# Reading mutations in a minibinder against YfmJ

The target is YfmJ, a putative bacterial NADP-dependent oxidoreductase.

Target sequence: MDRAGAIASFDALAAHAVEEDANCQWRIARRPVGNVEPEDFEWRVTDIPEPGEGEVLLKTLYLGLAPVMRFYMQGTARTGDAGLEIGDVIHGRGVAQVVKSRHPGWREGEIVQGQMGWQTWKVSAMTAQEKFFRMPKNGLPAALGAGVLGMTGLSAHAGFFACGDPKPEDRMVLSGAAGGVGSMVAQMAAKVVGCDVVGMAGGPEKCDFIRSLGCSEAIDYRSEDIPGRLDALRPDGIDLYFDNVGGETLEAVLERLRMHARVVLCGSISEYTRDEPFALPNYTRLRATDSVMRGFFVYNHLDRWDAVMEEMAGWITDGRLKPVQDIEQGFAAMPRALARLYHGGNVGVQCCSVRGEPEEWL

Starting binder sequence: MTEKLRNTTRKALFEVLYVALKMMKDKAEGDLEGSEEDVDADIELLQEQAKILKIMLGTEDYEEVLEEAKEELAQ

Predicted complex (target, then binder):
Amino acid sequence: MDRAGAIASFDALAAHAVEEDANCQWRIARRPVGNVEPEDFEWRVTDIPEPGEGEVLLKTLYLGLAPVMRFYMQGTARTGDAGLEIGDVIHGRGVAQVVKSRHPGWREGEIVQGQMGWQTWKVSAMTAQEKFFRMPKNGLPAALGAGVLGMTGLSAHAGFFACGDPKPEDRMVLSGAAGGVGSMVAQMAAKVVGCDVVGMAGGPEKCDFIRSLGCSEAIDYRSEDIPGRLDALRPDGIDLYFDNVGGETLEAVLERLRMHARVVLCGSISEYTRDEPFALPNYTRLRATDSVMRGFFVYNHLDRWDAVMEEMAGWITDGRLKPVQDIEQGFAAMPRALARLYHGGNVGVQCCSVRGEPEEWL
Amino acid sequence: MTEKLRNTTRKALFEVLYVALKMMKDKAEGDLEGSEEDVDADIELLQEQAKILKIMLGTEDYEEVLEEAKEELAQ
Repeated sequence: MDRAGAIASFDALAAHAVEEDANCQWRIARRPVGNVEPEDFEWRVTDIPEPGEGEVLLKTLYLGLAPVMRFYMQGTARTGDAGLEIGDVIHGRGVAQVVKSRHPGWREGEIVQGQMGWQTWKVSAMTAQEKFFRMPKNGLPAALGAGVLGMTGLSAHAGFFACGDPKPEDRMVLSGAAGGVGSMVAQMAAKVVGCDVVGMAGGPEKCDFIRSLGCSEAIDYRSEDIPGRLDALRPDGIDLYFDNVGGETLEAVLERLRMHARVVLCGSISEYTRDEPFALPNYTRLRATDSVMRGFFVYNHLDRWDAVMEEMAGWITDGRLKPVQDIEQGFAAMPRALARLYHGGNVGVQCCSVRGEPEEWL
Repeated sequence: MTEKLRNTTRKALFEVLYVALKMMKDKAEGDLEGSEEDVDADIELLQEQAKILKIMLGTEDYEEVLEEAKEELAQ
């Protein structure tokens, strides 16, 4: 048995861990310290649950990974979602198929996306809090519901358009440009609006990648001096900053704003595993340029779901938006996939294939 | 965990542990297949996979399979 054979054995197990006669679950076993570790998780196998009146049985196709999970694993409530208690099924949005329905609004065979949790089957009343949305049969893969045609896509769109108010030829900077939200924003900025985008990513391969998405320049935050590169690439200042990182990067950008700049706070991934919060010393620089710094949370934008998904699907079809997904194979890989996210090991939207694409789609 | 899933998981664990142990032994003896960086990365990947499989199986099964892998490598 060689390296490739052993890796293939794990991948094959990951596929077989999804048994049709059992519900497999990842649950929280302990609170993480720093990055997540396999020992923070518990594996459980239960019977497949049976739907009662008003409920559906869902089988999981894909599970997405999101940076905010670290807060929930710490027990922190965030924007209406409860934190996890030890022993709970890990939170997670996924793509699923309705297998049985006792719910008048949902039919067997439909593909949906919503709060599946880290499990291979779920019974749900399809409540508003679970945020289930029907995925239309439009010729695009179901996997996109865990990314560009899902909550991550809505985050990218709402942050960039509703909060960023982008203009053609805006001198834009984008942190986390190779990530899930960032790779979508890079393409929308460059190819839909016509912004001049300087992207930030970790390492030369990711920097080449974000140039291929339409960034005019790239800053490698692992090897380059961010303040110095911003001075070279944005000598007249920044019109629009889309932030996925926070911390020192945000501080550096705030020193370089143009008049009426827009700073969008989408994420702060550098803070998620930090022991002490970053004390941002220079937010008052906004006064000098009549600039705005605005946060948002995607759940406050759900009324735009249908319009945004239709628009993004159109951009995919016409080639202005290329979906970028980092798909790990198998439900067993979920703990490793989450840990990779916090080290910046992913390119594009990270998710795991649990069962993959449906054989039939209503 | 069903007996079928347990047996499949134990087989995967044996294969992952055996190869990880063999690669560590070969590295210690100076037998690198590729750069040291690539070898170290693959060992780390296999060790992480083994941790996940241990979580799935439990400690008793893990220790039994680890001993089986060590015995096989010694031959």

All structures here are computed, and every effect on binding is a judgement drawn from a prediction model's view of the interface, with nothing measured.

## Thr2 to Ser

Problem: What does changing Thr2 to Ser, in the binder's opening loop, do to predicted binding?

Solution: Computed binding goes up. Ser2 keeps threonine's hydrogen bond to target Glu19 and adds a backbone hydrogen bond to the same residue, which may anchor the loop better. Distant contacts shift too, including a new salt bridge from binder Lys51 to target Glu39. This mutant becomes the parent, the best design so far, on which new mutations are made and judged.

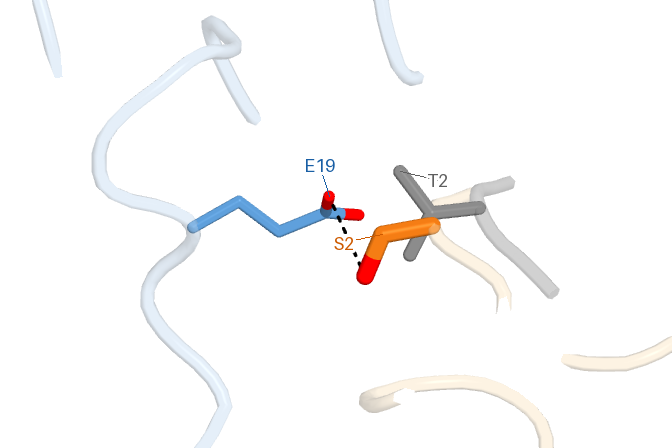
Thr2 to Ser, with the old side chain in gray, the new one in orange and target Glu19 in blue. Each close-up shows one of several predicted models, with close polar atoms joined by dashes; the description keeps to bonds found in a majority of the models.

## Val19 to Ala

Problem: How does the binder fare when Val19, in its first helix, becomes Ala?

Solution: It ranks about level with the parent, so Val19 stays. Valine rests against target Met1, Arg3 and Ala6, which alanine only grazes, and binder Leu46 loses its packing against target Ala6 and Ile7. These losses do not explain the unchanged ranking.

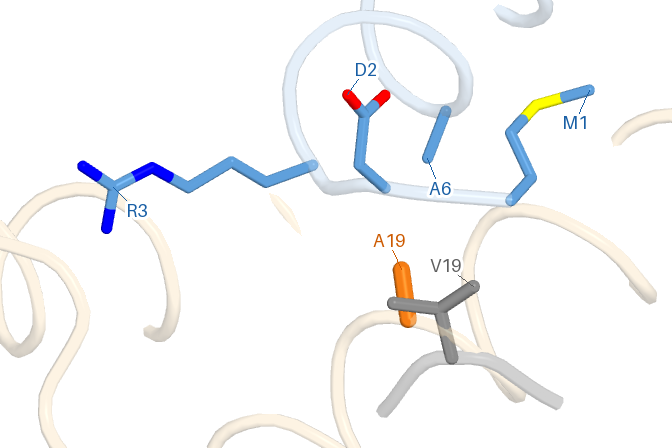
Val19 to Ala beside target Met1, Asp2, Arg3 and Ala6.

## Gln49 to Asn

Problem: Gln49 to Asn shortens an amide side chain in the binder's second helix by one carbon. What follows?

Solution: The predicted gain is large, and Asn49 is carried forward. Both amides lie against target Phe10, but glutamine hydrogen bonds to the backbone of target Ile7, whereas asparagine bonds to target Arg336. Binder Glu48 also comes into contact with that arginine. The shorter side chain probably places its amide well for accepting a hydrogen bond from Arg336.

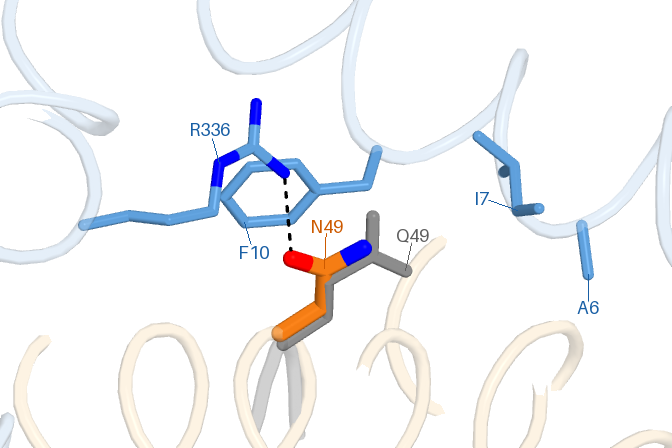
Gln49 to Asn with target Ala6, Ile7, Phe10 and Arg336.

## Lys51 to His

Problem: What is the effect of Lys51 to His in the binder's second helix?

Solution: The mutant is a poorer predicted binder, and the parent keeps Lys51. Histidine still touches target Pro38, but lysine's salt bridge with target Glu39 gives way to a hydrogen bond. Histidine is mostly uncharged at neutral pH, so the lost attraction may outweigh the packing gained elsewhere.

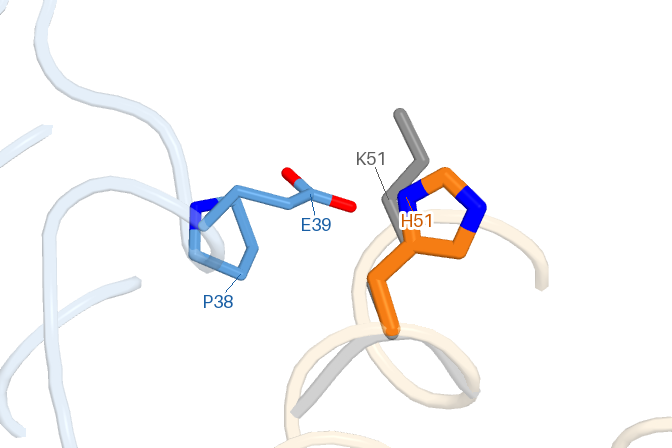
Lys51 to His next to target Pro38 and Glu39.

## Ala12 to Val

Problem: Where does a mutant rank with Ala12 changed to Val in the binder's first helix?

Solution: It ranks higher and becomes the parent. Alanine reaches only Leu13 of the target, while valine also meets Ser9 and Phe10. Its branched, nonpolar side chain appears to cover this largely hydrophobic helix face more fully.

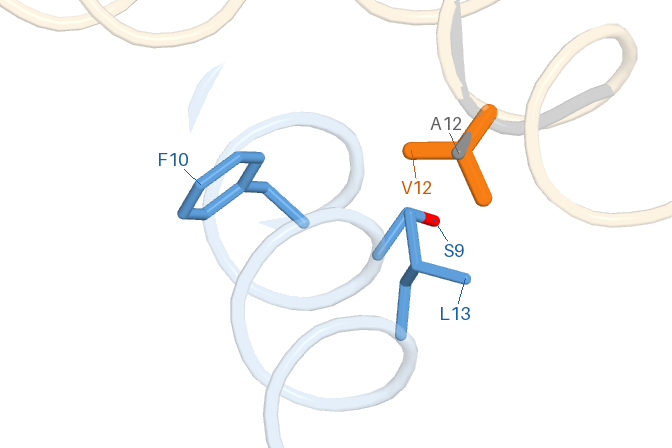
Ala12 to Val against target Ser9, Phe10 and Leu13.

## Ile55 to Ala

Problem: What happens when Ile55, late in the binder's second helix, becomes Ala?

Solution: Computed binding is essentially unchanged, and Ile55 is retained. Isoleucine contacts target Trp26 and Glu42, and alanine keeps just Trp26. The extra bulk and the contact with Glu42 seem to contribute little.

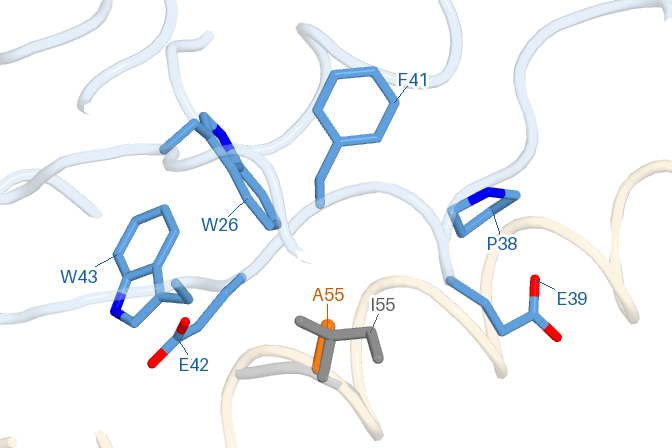
Ile55 to Ala among target residues including Trp26, Pro38 and Glu42.

## Ile52 to Leu

Problem: Ile52 to Leu exchanges two isomers in the binder's second helix. How do they compare?

Solution: Leucine brings a predicted loss, so Ile52 remains. Both touch target Phe10 and Pro38, but leucine gives up target Trp26 and Arg336 and meets Pro335 instead. With size and hydrophobicity so similar, the likely cause is where the side chain branches.

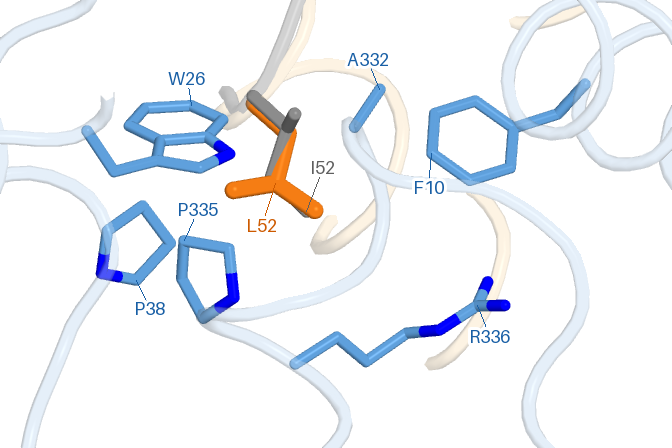
Ile52 to Leu with target Phe10, Trp26, Pro38, Pro335 and Arg336.

## Ser2 to Gln

Problem: Back in the binder's opening loop, what does Ser2 to Gln do?

Solution: The mutation is predicted to weaken binding and is not kept. Glutamine leans on target Glu19 without serine's hydrogen bonds to it, and bonds to target Asp21 instead. Serine ranks above both threonine and glutamine, perhaps because it alone allows the backbone hydrogen bond to Glu19.

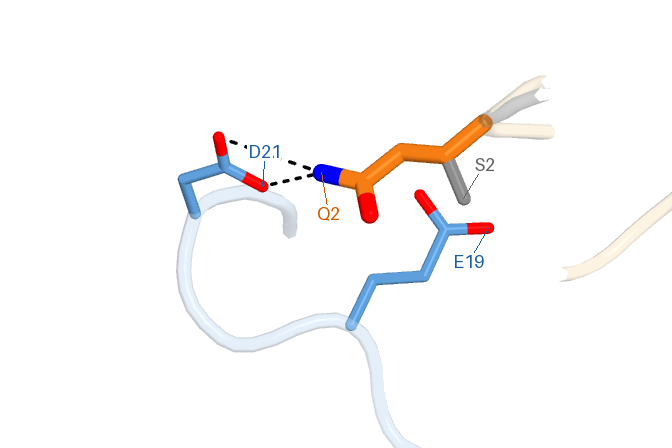
Ser2 to Gln near target Glu19 and Asp21.

## Val12 to His

Problem: How does the prediction respond to Val12 to His in the binder's first helix?

Solution: Computed binding goes down sharply, and Val12 stays. Histidine hydrogen bonds to target Ser9, including its backbone, and still touches target Leu13, but it loses valine's contact with target Phe10. Alanine also lacks that contact, which suggests that the site favors a nonpolar group able to reach Phe10. A larger, polar ring seems to suit it poorly despite the new hydrogen bonds.

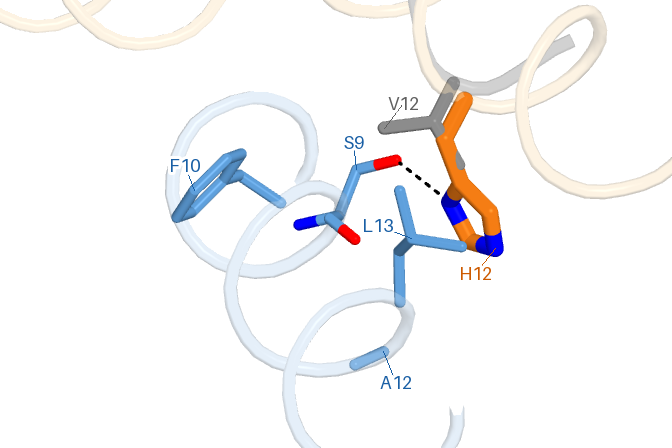
Binder Val12 to His beside the target's Ser9, Phe10, Ala12 and Leu13.

## Glu48 to Leu

Problem: Glu48 to Leu replaces an acid in the binder's second helix with a hydrophobic residue. What is the result?

Solution: The mutant ranks far lower and is set aside. In the parent, Glu48 lies against target Arg336. The mutant cannot be placed reliably on the target, so leucine's contacts are unknown. A negative charge near the arginine may matter, although no salt bridge between the two is modelled.

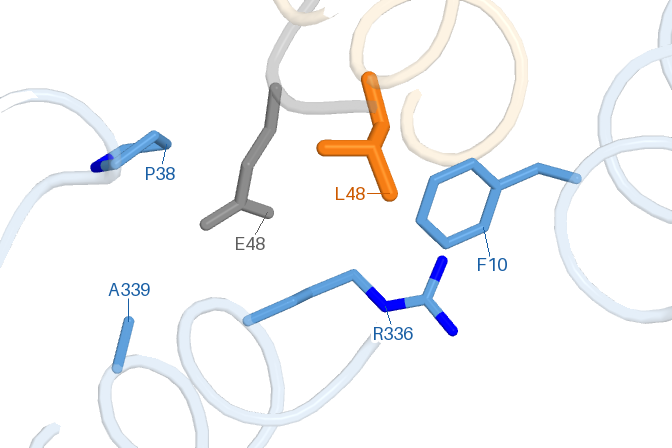
Glu48 to Leu, overlaid on the parent's pose, with target Phe10, Pro38, Arg336 and Ala339.

## Met1 to Glu

Problem: What comes of changing the binder's first residue, Met1, to Glu?

Solution: The predicted loss is large, so the parent keeps Met1. Methionine only brushes target Glu19, Trp43 and Val45, and glutamate only brushes Glu19. The neighbors change more: binder Ser2 loses its hydrogen bonds to Glu19, and binder Leu5 loses its packing there. Repulsion between the two glutamates plausibly dislodges the loop.

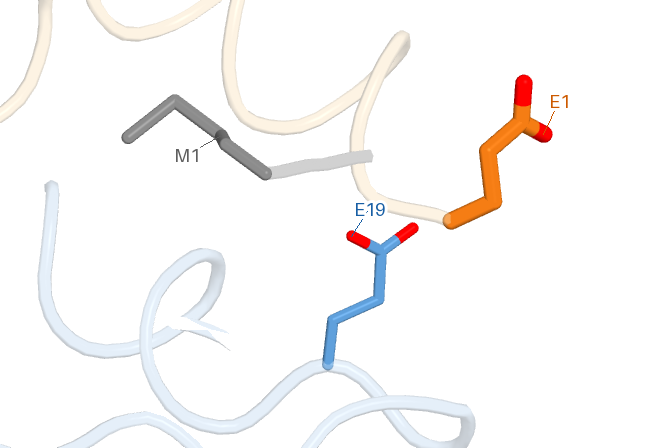
Met1 to Glu near target Glu19, with the parent superimposed on the mutant's pose.

## Leu46 to Lys

Problem: How does Leu46 to Lys, in the binder's second helix, compare with the parent?

Solution: It is a much poorer predicted binder, and Leu46 is retained. Leucine sits against target Ala6 and Ile7, while the lysine mutant yields no trustworthy bound arrangement. The cost of burying a charge against those nonpolar side chains is a reasonable guess at the cause.

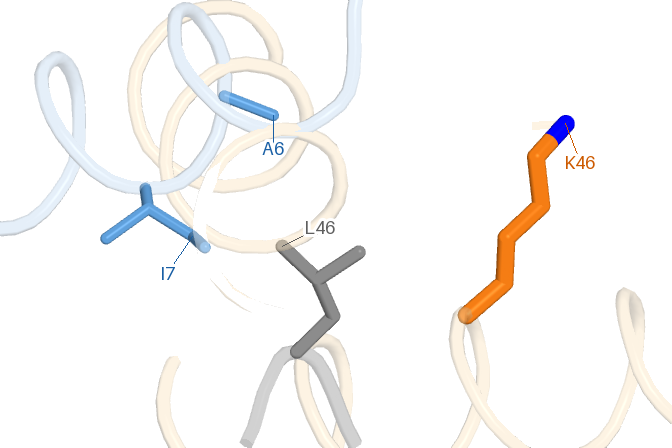
Leu46 to Lys, placed on the parent's pose, with target Ala6 and Ile7.

## Leu5 to Glu

Problem: What does Leu5 to Glu do near the start of the binder's first helix?

Solution: Computed binding goes down, leaving the parent as it is. Leucine spans target Ala17 and Glu19, whereas glutamate contacts only Glu19. Losing a nonpolar contact and bringing two acids together probably costs more than binder Leu45 gains by newly touching target Arg336.

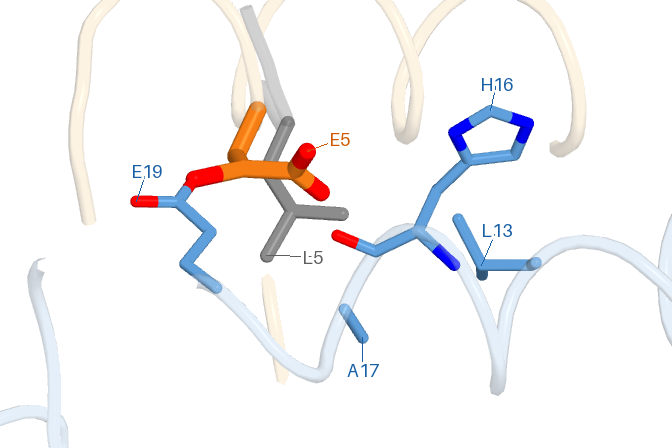
Leu5 to Glu with target Leu13, His16, Ala17 and Glu19.

## Val19 to Lys

Problem: Where does the design rank with Val19, in the binder's first helix, changed to Lys?

Solution: It ranks far lower, so Val19 stays. Lysine keeps contact with target Asp2, Arg3 and Ala6 but loses target Met1, and binder Leu46 parts from target Ile7. Alanine at this position also sheds packing, with no clear penalty, so lysine's length or its positive charge beside Arg3 is the likelier cause.

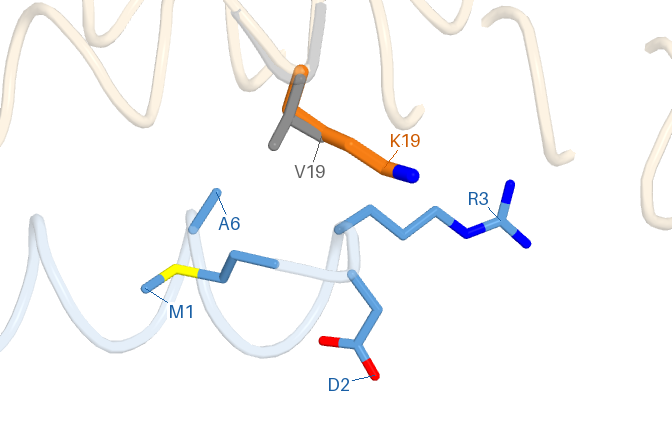
Val19 to Lys beside target Met1, Asp2, Arg3 and Ala6.

## Asn49 to Gln

Problem: With Val12 now in the binder, what does returning Asn49 to Gln do?

Solution: It is predicted to weaken binding greatly, and Asn49 is kept. Glutamine still rests on target Phe10 but lacks the hydrogen bond to target Arg336. The exchange favors asparagine in both directions, which supports the inference that this bond matters.

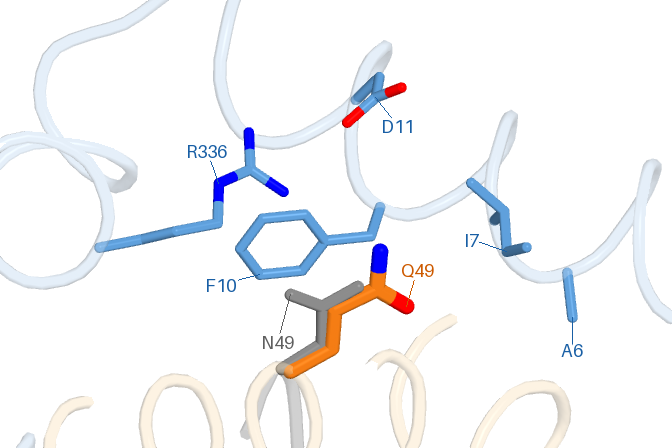
Asn49 to Gln with target Ala6, Ile7, Phe10, Asp11 and Arg336.

## The resulting design and what the target wants

The best design of the series carries Thr2 to Ser, Ala12 to Val and Gln49 to Asn. It is a far better predicted binder than the start, and its interface is modelled with confidence.

Final binder sequence: MSEKLRNTTRKVLFEVLYVALKMMKDKAEGDLEGSEEDVDADIELLQENAKILKIMLGTEDYEEVLEEAKEELAQ

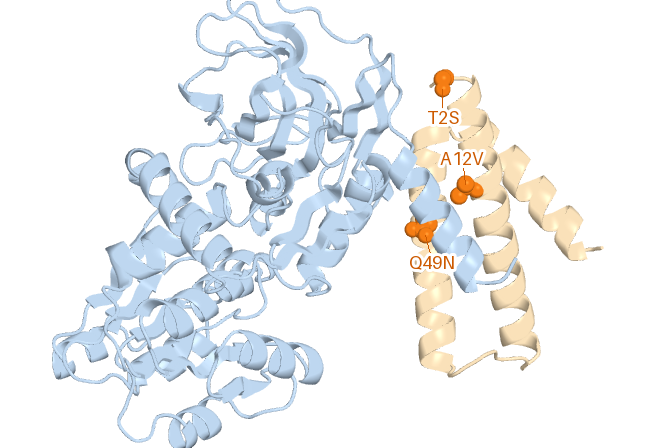
The whole final complex, with the target in pale blue, the binder in pale orange and the side chains that differ from the start as orange spheres.

The predictions favor well-fitted nonpolar side chains along the target helix that bears Ala6, Ile7, Phe10 and Leu13. On the binder, that means valine at 12, leucine at 46 and isoleucine at 52, which also reaches target Trp26 and Pro38. Binder Leu5 extends the packing to target Ala17.

Around this core, they favor specific polar partners on the binder: Asn49 and Glu48 beside target Arg336, Ser2 hydrogen bonded to target Glu19, and Lys51 near target Pro38 and Glu39. Binder Asp42 forms a modelled salt bridge with target Arg3, though no mutant tests its worth. Binder positions 19 and 55 each tolerate alanine.

The predictions disfavor glutamate at binder positions 1 and 5, near target Glu19, along with lysine at 19 or 46, histidine at 12 or 51, glutamine at 2 and leucine at 48. They also call for care with close substitutes, since leucine at 52 lowers computed binding and glutamine at 49 lowers it greatly.